# Tuning a minibinder against a BadM/Rrf2 family regulator

The binder covered a largely hydrophobic surface of its target, a transcriptional regulator of the BadM/Rrf2 family. This surface ran along a helix near the C-terminus, spread over neighboring helices and loops, and took in the target's N-terminal segment.

Target sequence: MKITKELECVIATLTALGRNKGKYLSLNDIVEITNFSKPFTRKIVAKILKLGYIKSEMGPQGGYALNDGSTKISLKKLVEDIENRKRFVECYNSKSCISKKKCIISNSMKDLNRQLDRVLESFTIENFIKGE

The starting design was a helical minibinder of 83 residues: NKAVKKLIKILKALVKQLPPEHQEKQKKVLRKLEKSKNKPKYILALMFPGEDSGEFAELMIDIAVAAKNSKDPKVKKEIAKIN

All structures were computed, and each effect on binding was judged from a model's assessment of the interface, without measurement. Every mutant was built on and compared with the baseline, the best design up to that point. All mutations were in the binder.

## 1. Mutant N83->E

The predicted effect of N83->E was neutral for binding. At the binder's C-terminus, N83 had made a backbone hydrogen bond with target R118. Glutamate instead formed a salt bridge with target R114, but also lay near the like charge of target D111. The gains and losses may have canceled, and the baseline stayed as it was.

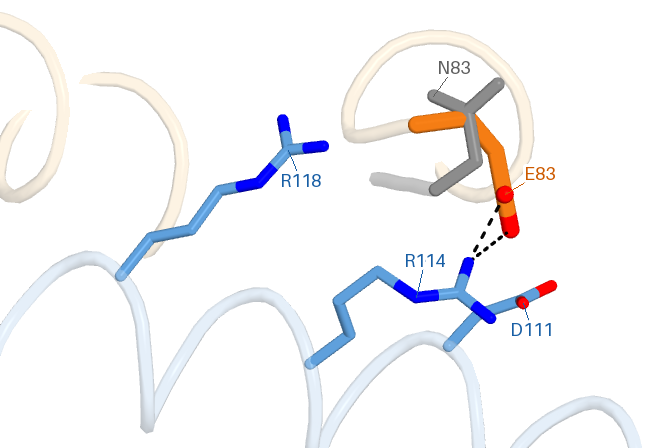
The N83->E site, with the old side chain in gray, the new one in orange, and target D111, R114 and R118 in blue. Each close-up shows one of several predicted models, with close polar atoms joined by dashes; the text counts only contacts that most of the models share.

## 2. Mutant S53->G

Under S53->G, predicted binding was preserved. The loop serine had rested against target K2 and hydrogen-bonded to its backbone, whereas glycine made no lasting contact. The serine's interactions therefore seemed dispensable in this design, but removing them brought no advantage, and S53 was retained.

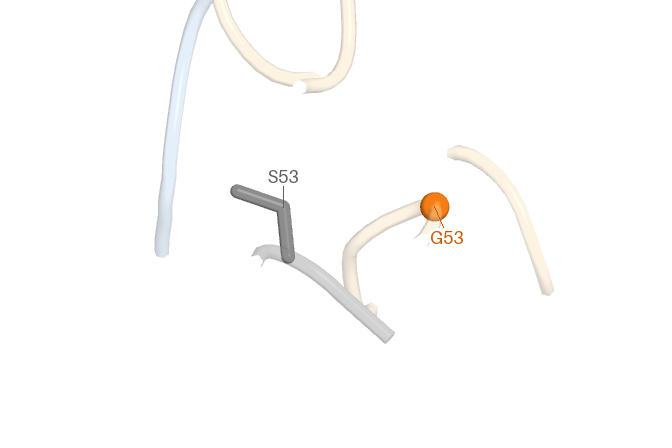
The S53->G site, with the old binder laid onto the new pose and no target residue near enough to draw.

## 3. Mutant F48->L/F56->W

The modeled interaction between the target and the F48->L/F56->W mutant suffered. In the loop after helix 3, binder F48 had packed against target V79, E83 and R85 while pairing its backbone with that of target T4. Leucine only grazed this patch and lost the hydrogen bond. In helix 4, binder W56 touched target M1 as F56 had. The smaller residue at position 48 was thus the likelier cause, although the mutations were not separated. Neither was kept.

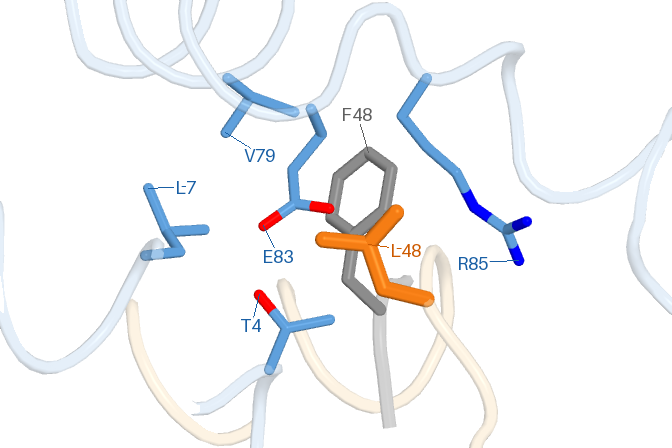
The F48->L site with target T4, L7, V79, E83 and R85.

## 4. Mutant K41->M

Predicted engagement of the target by the K41->M mutant intensified. The lysine in helix 3 had touched target M1 and formed a salt bridge with target E8. Methionine settled against target I3 instead, while binder F48 reached target L7 and binder D52 hydrogen-bonded to the backbone of target M1. A flexible nonpolar side chain apparently suited these hydrophobic surroundings well enough to outweigh the lost salt bridge. This mutant became the baseline.

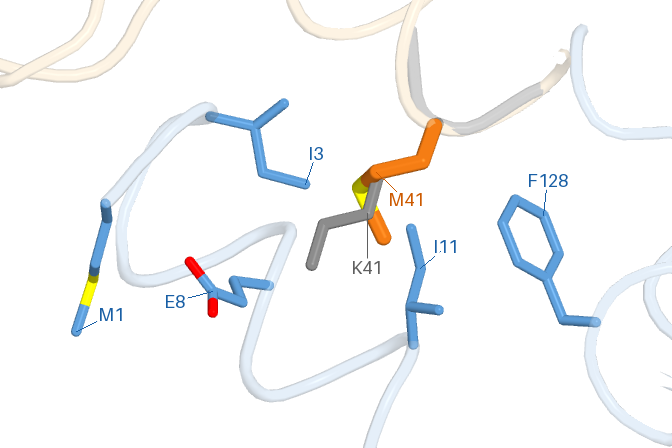
The K41->M site with target M1, I3, E8, I11 and F128.

## 5. Mutant A64->Y/K68->F

The computed effect of A64->Y/K68->F was favorable for binding. In binder helix 4, A64 had scarcely reached target M109, and K68 had held no stable contact. Tyrosine spread across target F88, V89, M109, L112 and N113 and hydrogen-bonded to N113, while phenylalanine lay against target I104 and M109. The rings probably buried nonpolar surface that had been left uncovered, though their separate contributions were unknown. Both were carried forward.

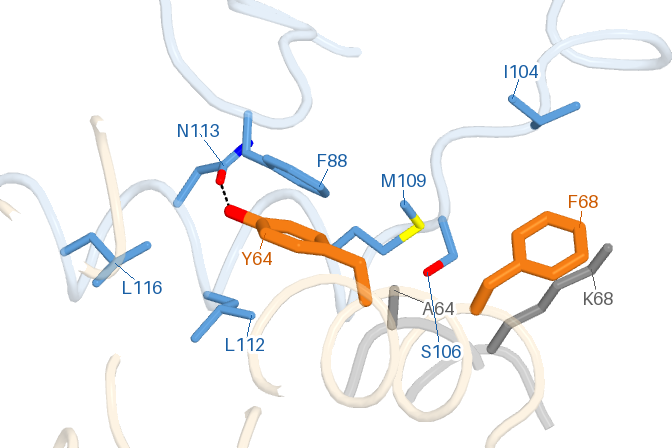
The A64->Y/K68->F sites with target residues including F88, I104, M109, L112 and N113.

## 6. Mutant H22->Q

Under H22->Q, predicted binding was improved. Neither side chain at this helix 2 position made sustained contact with the target. Elsewhere, binder P49 met target F88, and the backbones of binder E51 and D52 paired with that of target M1, which lost its packing against binder helix 3. Local contacts did not explain the improvement, and any influence was presumably indirect. Q22 joined the baseline.

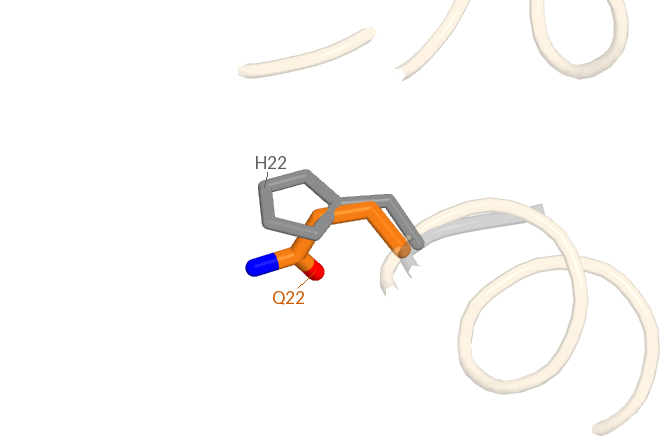
The H22->Q site, with no target residue near enough to draw.

## 7. Mutant A45->D

The predicted interaction between the target and the A45->D mutant suffered greatly. The helix 3 alanine had lightly touched target K2 and I3. Aspartate found no stable partner, and binder F48, G50 and E51 lost their backbone hydrogen bonds to target T4, K2 and M1, respectively. A larger side chain, here also charged, may have displaced the target's N-terminal segment. The mutation was discarded.

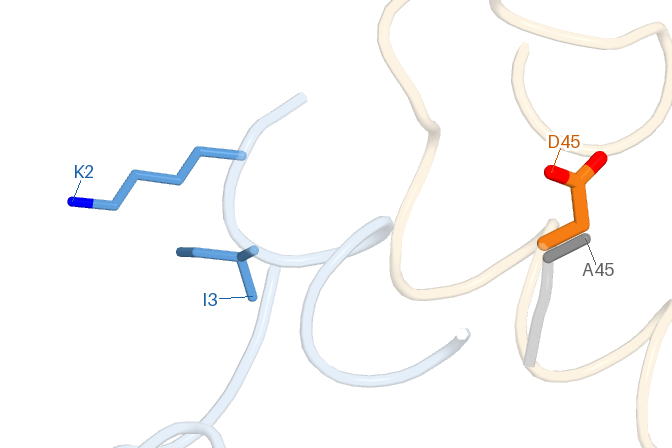
The A45->D site with target K2 and I3.

## 8. Mutant P40->W

Modeled engagement of the target by the P40->W mutant waned sharply. Early in helix 3, proline had sat against target F123, F128 and E132. Tryptophan kept both phenylalanines and reached target I11 and L75, but binder L44 lost target L75, binder M41 lost target F128, and binder F48 lost its hydrogen bond to target T4. The bulky ring seemed to gain its contacts at its neighbors' expense. P40 was retained.

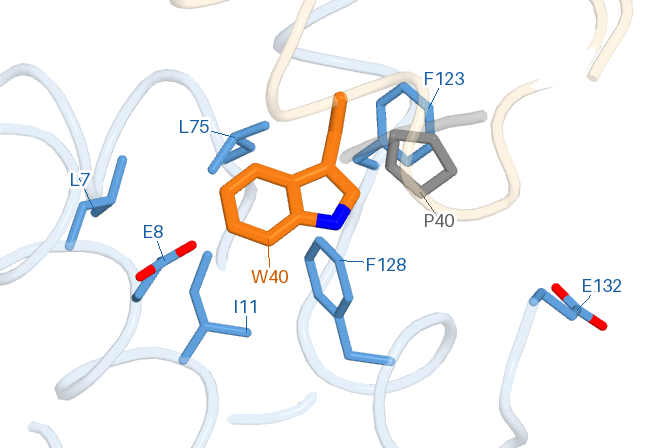
The P40->W site with target residues including I11, L75, F123, F128 and E132.

## 9. Mutant I63->M

The expected effect of I63->M was neutral for binding. Both side chains at this helix 4 position only brushed target L112. Binder A67 gained a backbone hydrogen bond with target S106, while binder M60 and I61 lost contact with target F88. This peripheral site appeared to accept either nonpolar residue, and the baseline was unchanged.

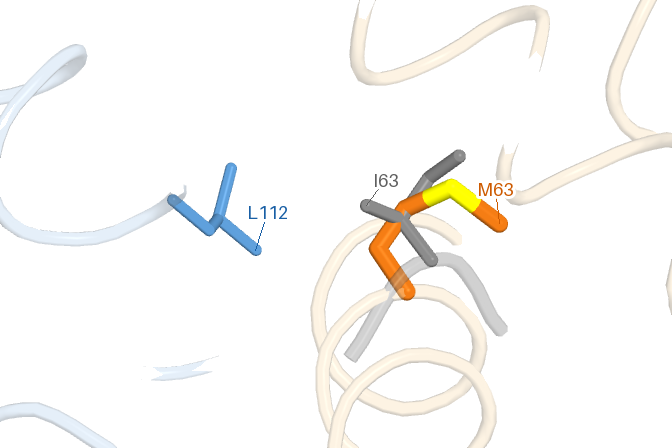
The I63->M site with target L112.

## 10. Mutant A45->V/F48->I

Under A45->V/F48->I, predicted binding was severely impaired. Valine packed against target M1, where alanine had grazed target K2 and I3. Isoleucine kept only target E83 from the phenylalanine's patch, giving up target L7, V79 and R85 and the hydrogen bond to target T4. Added bulk at position 45, loss of the ring at position 48, or both could have been responsible. Neither mutation was kept.

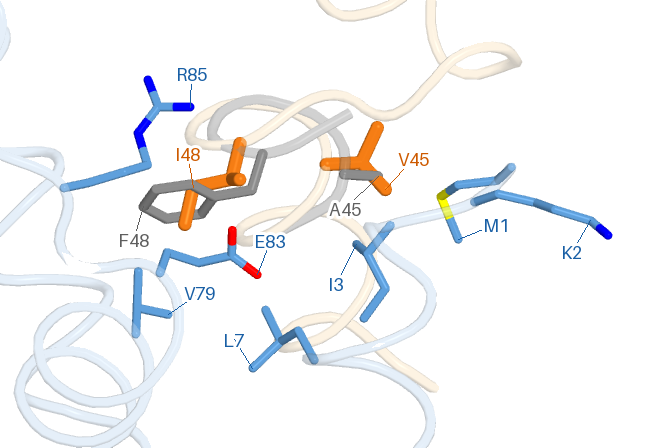
The A45->V/F48->I sites with target M1, K2, I3, L7, V79, E83 and R85.

## 11. Mutant E51->D

The computed interaction between the target and the E51->D mutant suffered. Binder E51 had paired backbone to backbone with target M1. Aspartate held no regular contact, and neighboring binder D52 lost the same pairing. Since the charge was conserved, the shorter side chain may have altered the loop's preferred shape. E51 stayed in the baseline.

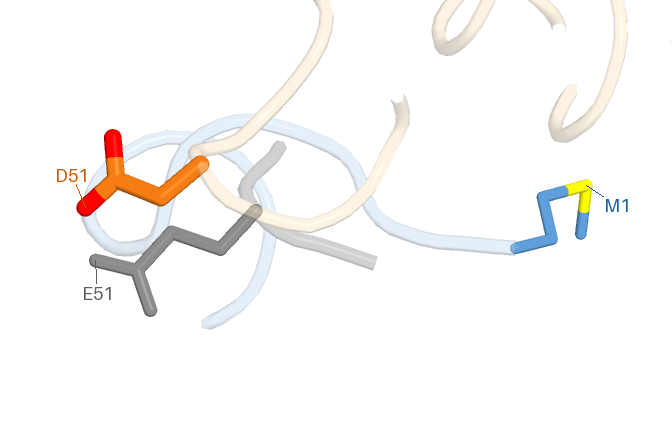
The E51->D site with target M1.

## 12. Mutant L44->F

Predicted engagement of the target by the L44->F mutant waned drastically. The helix 3 leucine had nestled among target I3, L7, L75 and F128. The mutant could not be placed reliably on the target, so its contacts were unknown. Phenylalanine is also hydrophobic, which suggested that this pocket selected for size and shape as well. L44 was retained.

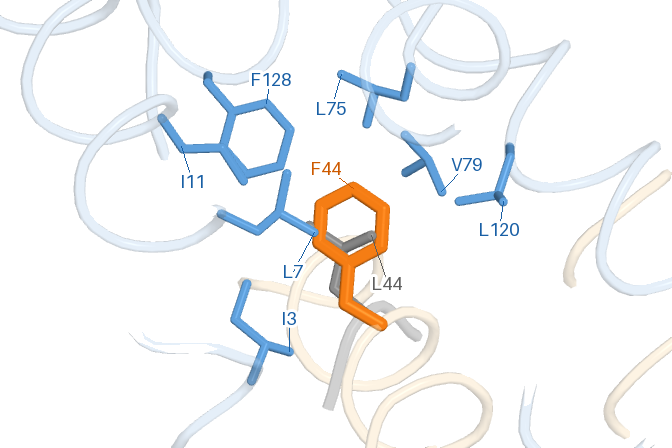
The L44->F site with target residues including I3, L7, L75 and F128.

## 13. Mutant L11->Y/L44->N

The predicted effect of L11->Y/L44->N was strongly unfavorable for binding. Binder L11, in helix 1, had only skimmed target L112, whereas binder L44 had occupied the hydrophobic pocket. Again no dependable arrangement of the complex emerged. The cost of burying a polar amide was a plausible cause, but a contribution from the tyrosine could not be excluded. Both mutations were dropped.

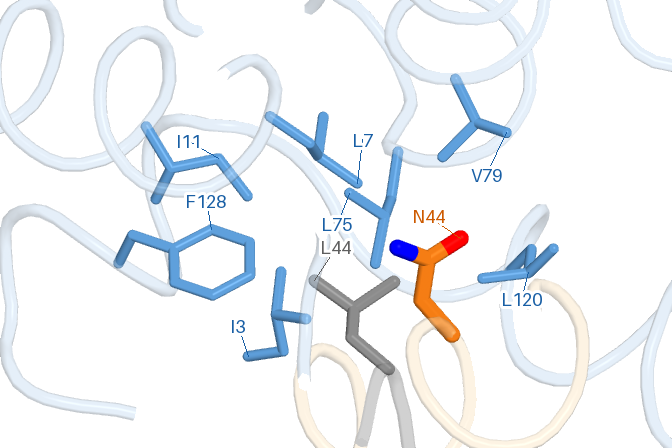
The L44->N site with target residues including I3, L7, L75 and F128.

## 14. Mutant L7->W

Under L7->W, modeled binding was greatly impaired. In helix 1, tryptophan touched target Q115, L116 and V119 just as leucine had. However, binder L44, M47 and P49 lost their packing against target I3, L120 and F88, respectively. The larger ring may have wedged the adjoining interface apart, and leucine was retained.

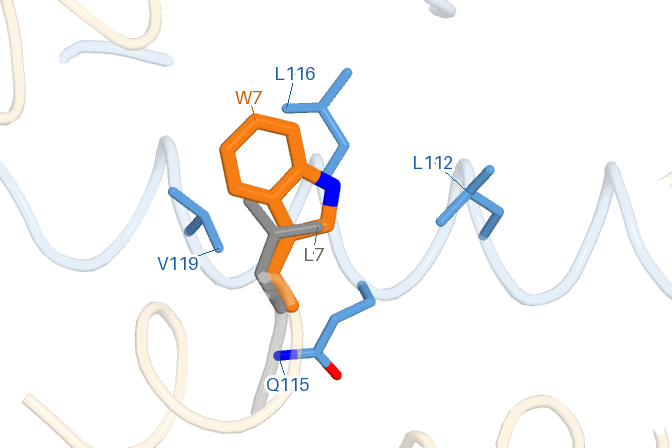
The L7->W site with target L112, Q115, L116 and V119.

## 15. Mutant N38->Q

The predicted interaction between the target and the N38->Q mutant suffered severely. In the loop before helix 3, a glancing contact with target F128 gave way to one with target F123, which hardly explained so large an effect. Farther along, binder L44 lost target I3, and binder F48 lost target T4 and L7. Asparagine often stabilizes the start of a helix and may have helped position this one. N38 was kept.

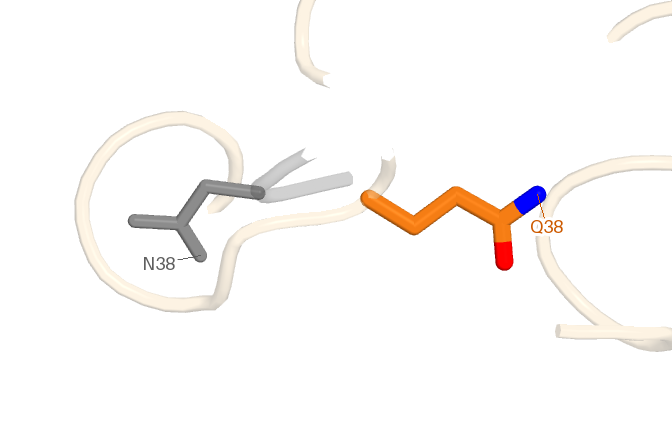
The N38->Q site, with the old binder laid onto the new pose and no target residue near enough to draw.

## 16. Mutant F48->M

Computed engagement of the target by the F48->M mutant waned steeply. Methionine kept target V79 and E83 and reached target R87, but lost target L7, R85 and the hydrogen bond to T4. Binder E51 and D52 also lost their backbone pairing with target M1. This single mutation suggested that the flat, rigid ring helped hold the whole loop in place. F48 was retained.

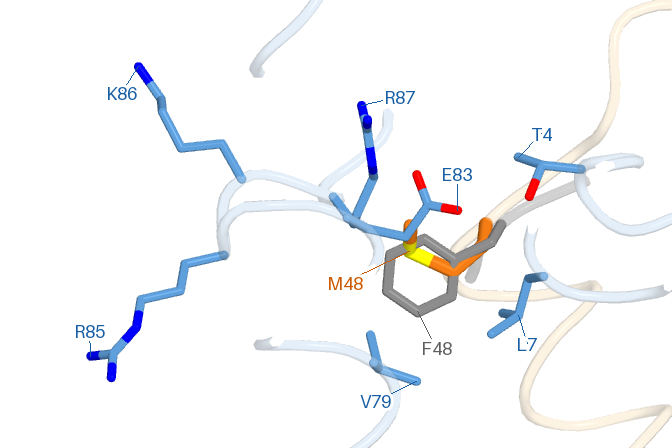
The F48->M site with target T4, L7, V79, E83, R85, K86 and R87.

## The final design and the target's preferences

The best design was mutant 6, which carried H22->Q/K41->M/A64->Y/K68->F. Its interface was modeled with confidence, and its predicted binding was far better than that of the starting design.

Final sequence: NKAVKKLIKILKALVKQLPPEQQEKQKKVLRKLEKSKNKPMYILALMFPGEDSGEFAELMIDIYVAAFNSKDPKVKKEIAKIN

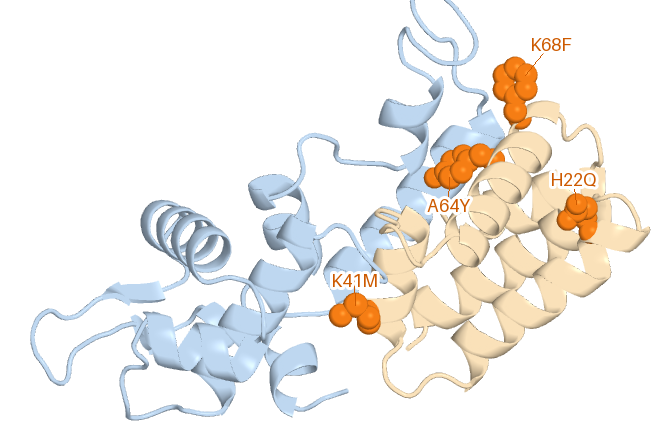
The whole final complex, with the target in pale blue, the binder in pale orange, and side chains that differ from the start as orange spheres.

The predictions favored a closely fitted hydrophobic center: binder L44 among target I3, L7, L75 and F128, the ring of binder F48 against target L7, V79, E83 and R85, compact binder P40 beside target F123, and binder L7 along target Q115, L116 and V119. Around this center, they preferred methionine to lysine at binder position 41, and favored the binder's aromatic pair Y64 and F68 over the patch surrounding target M109.

They also favored backbone pairing between the binder's central loop and the target's N-terminus, apparently supported by small A45 and by N38 and E51 in the binder. Glutamine was preferred at binder position 22 for reasons that remained unclear, while binder positions 53, 63 and 83 tolerated the substitutions tried. The predictions argued against extra bulk at binder positions 7, 40 and 44, a negative charge at 45, loss of the ring at 48 and, less certainly, a polar residue at 44. Even conservative changes in side-chain length were disfavored at binder positions 38 and 51.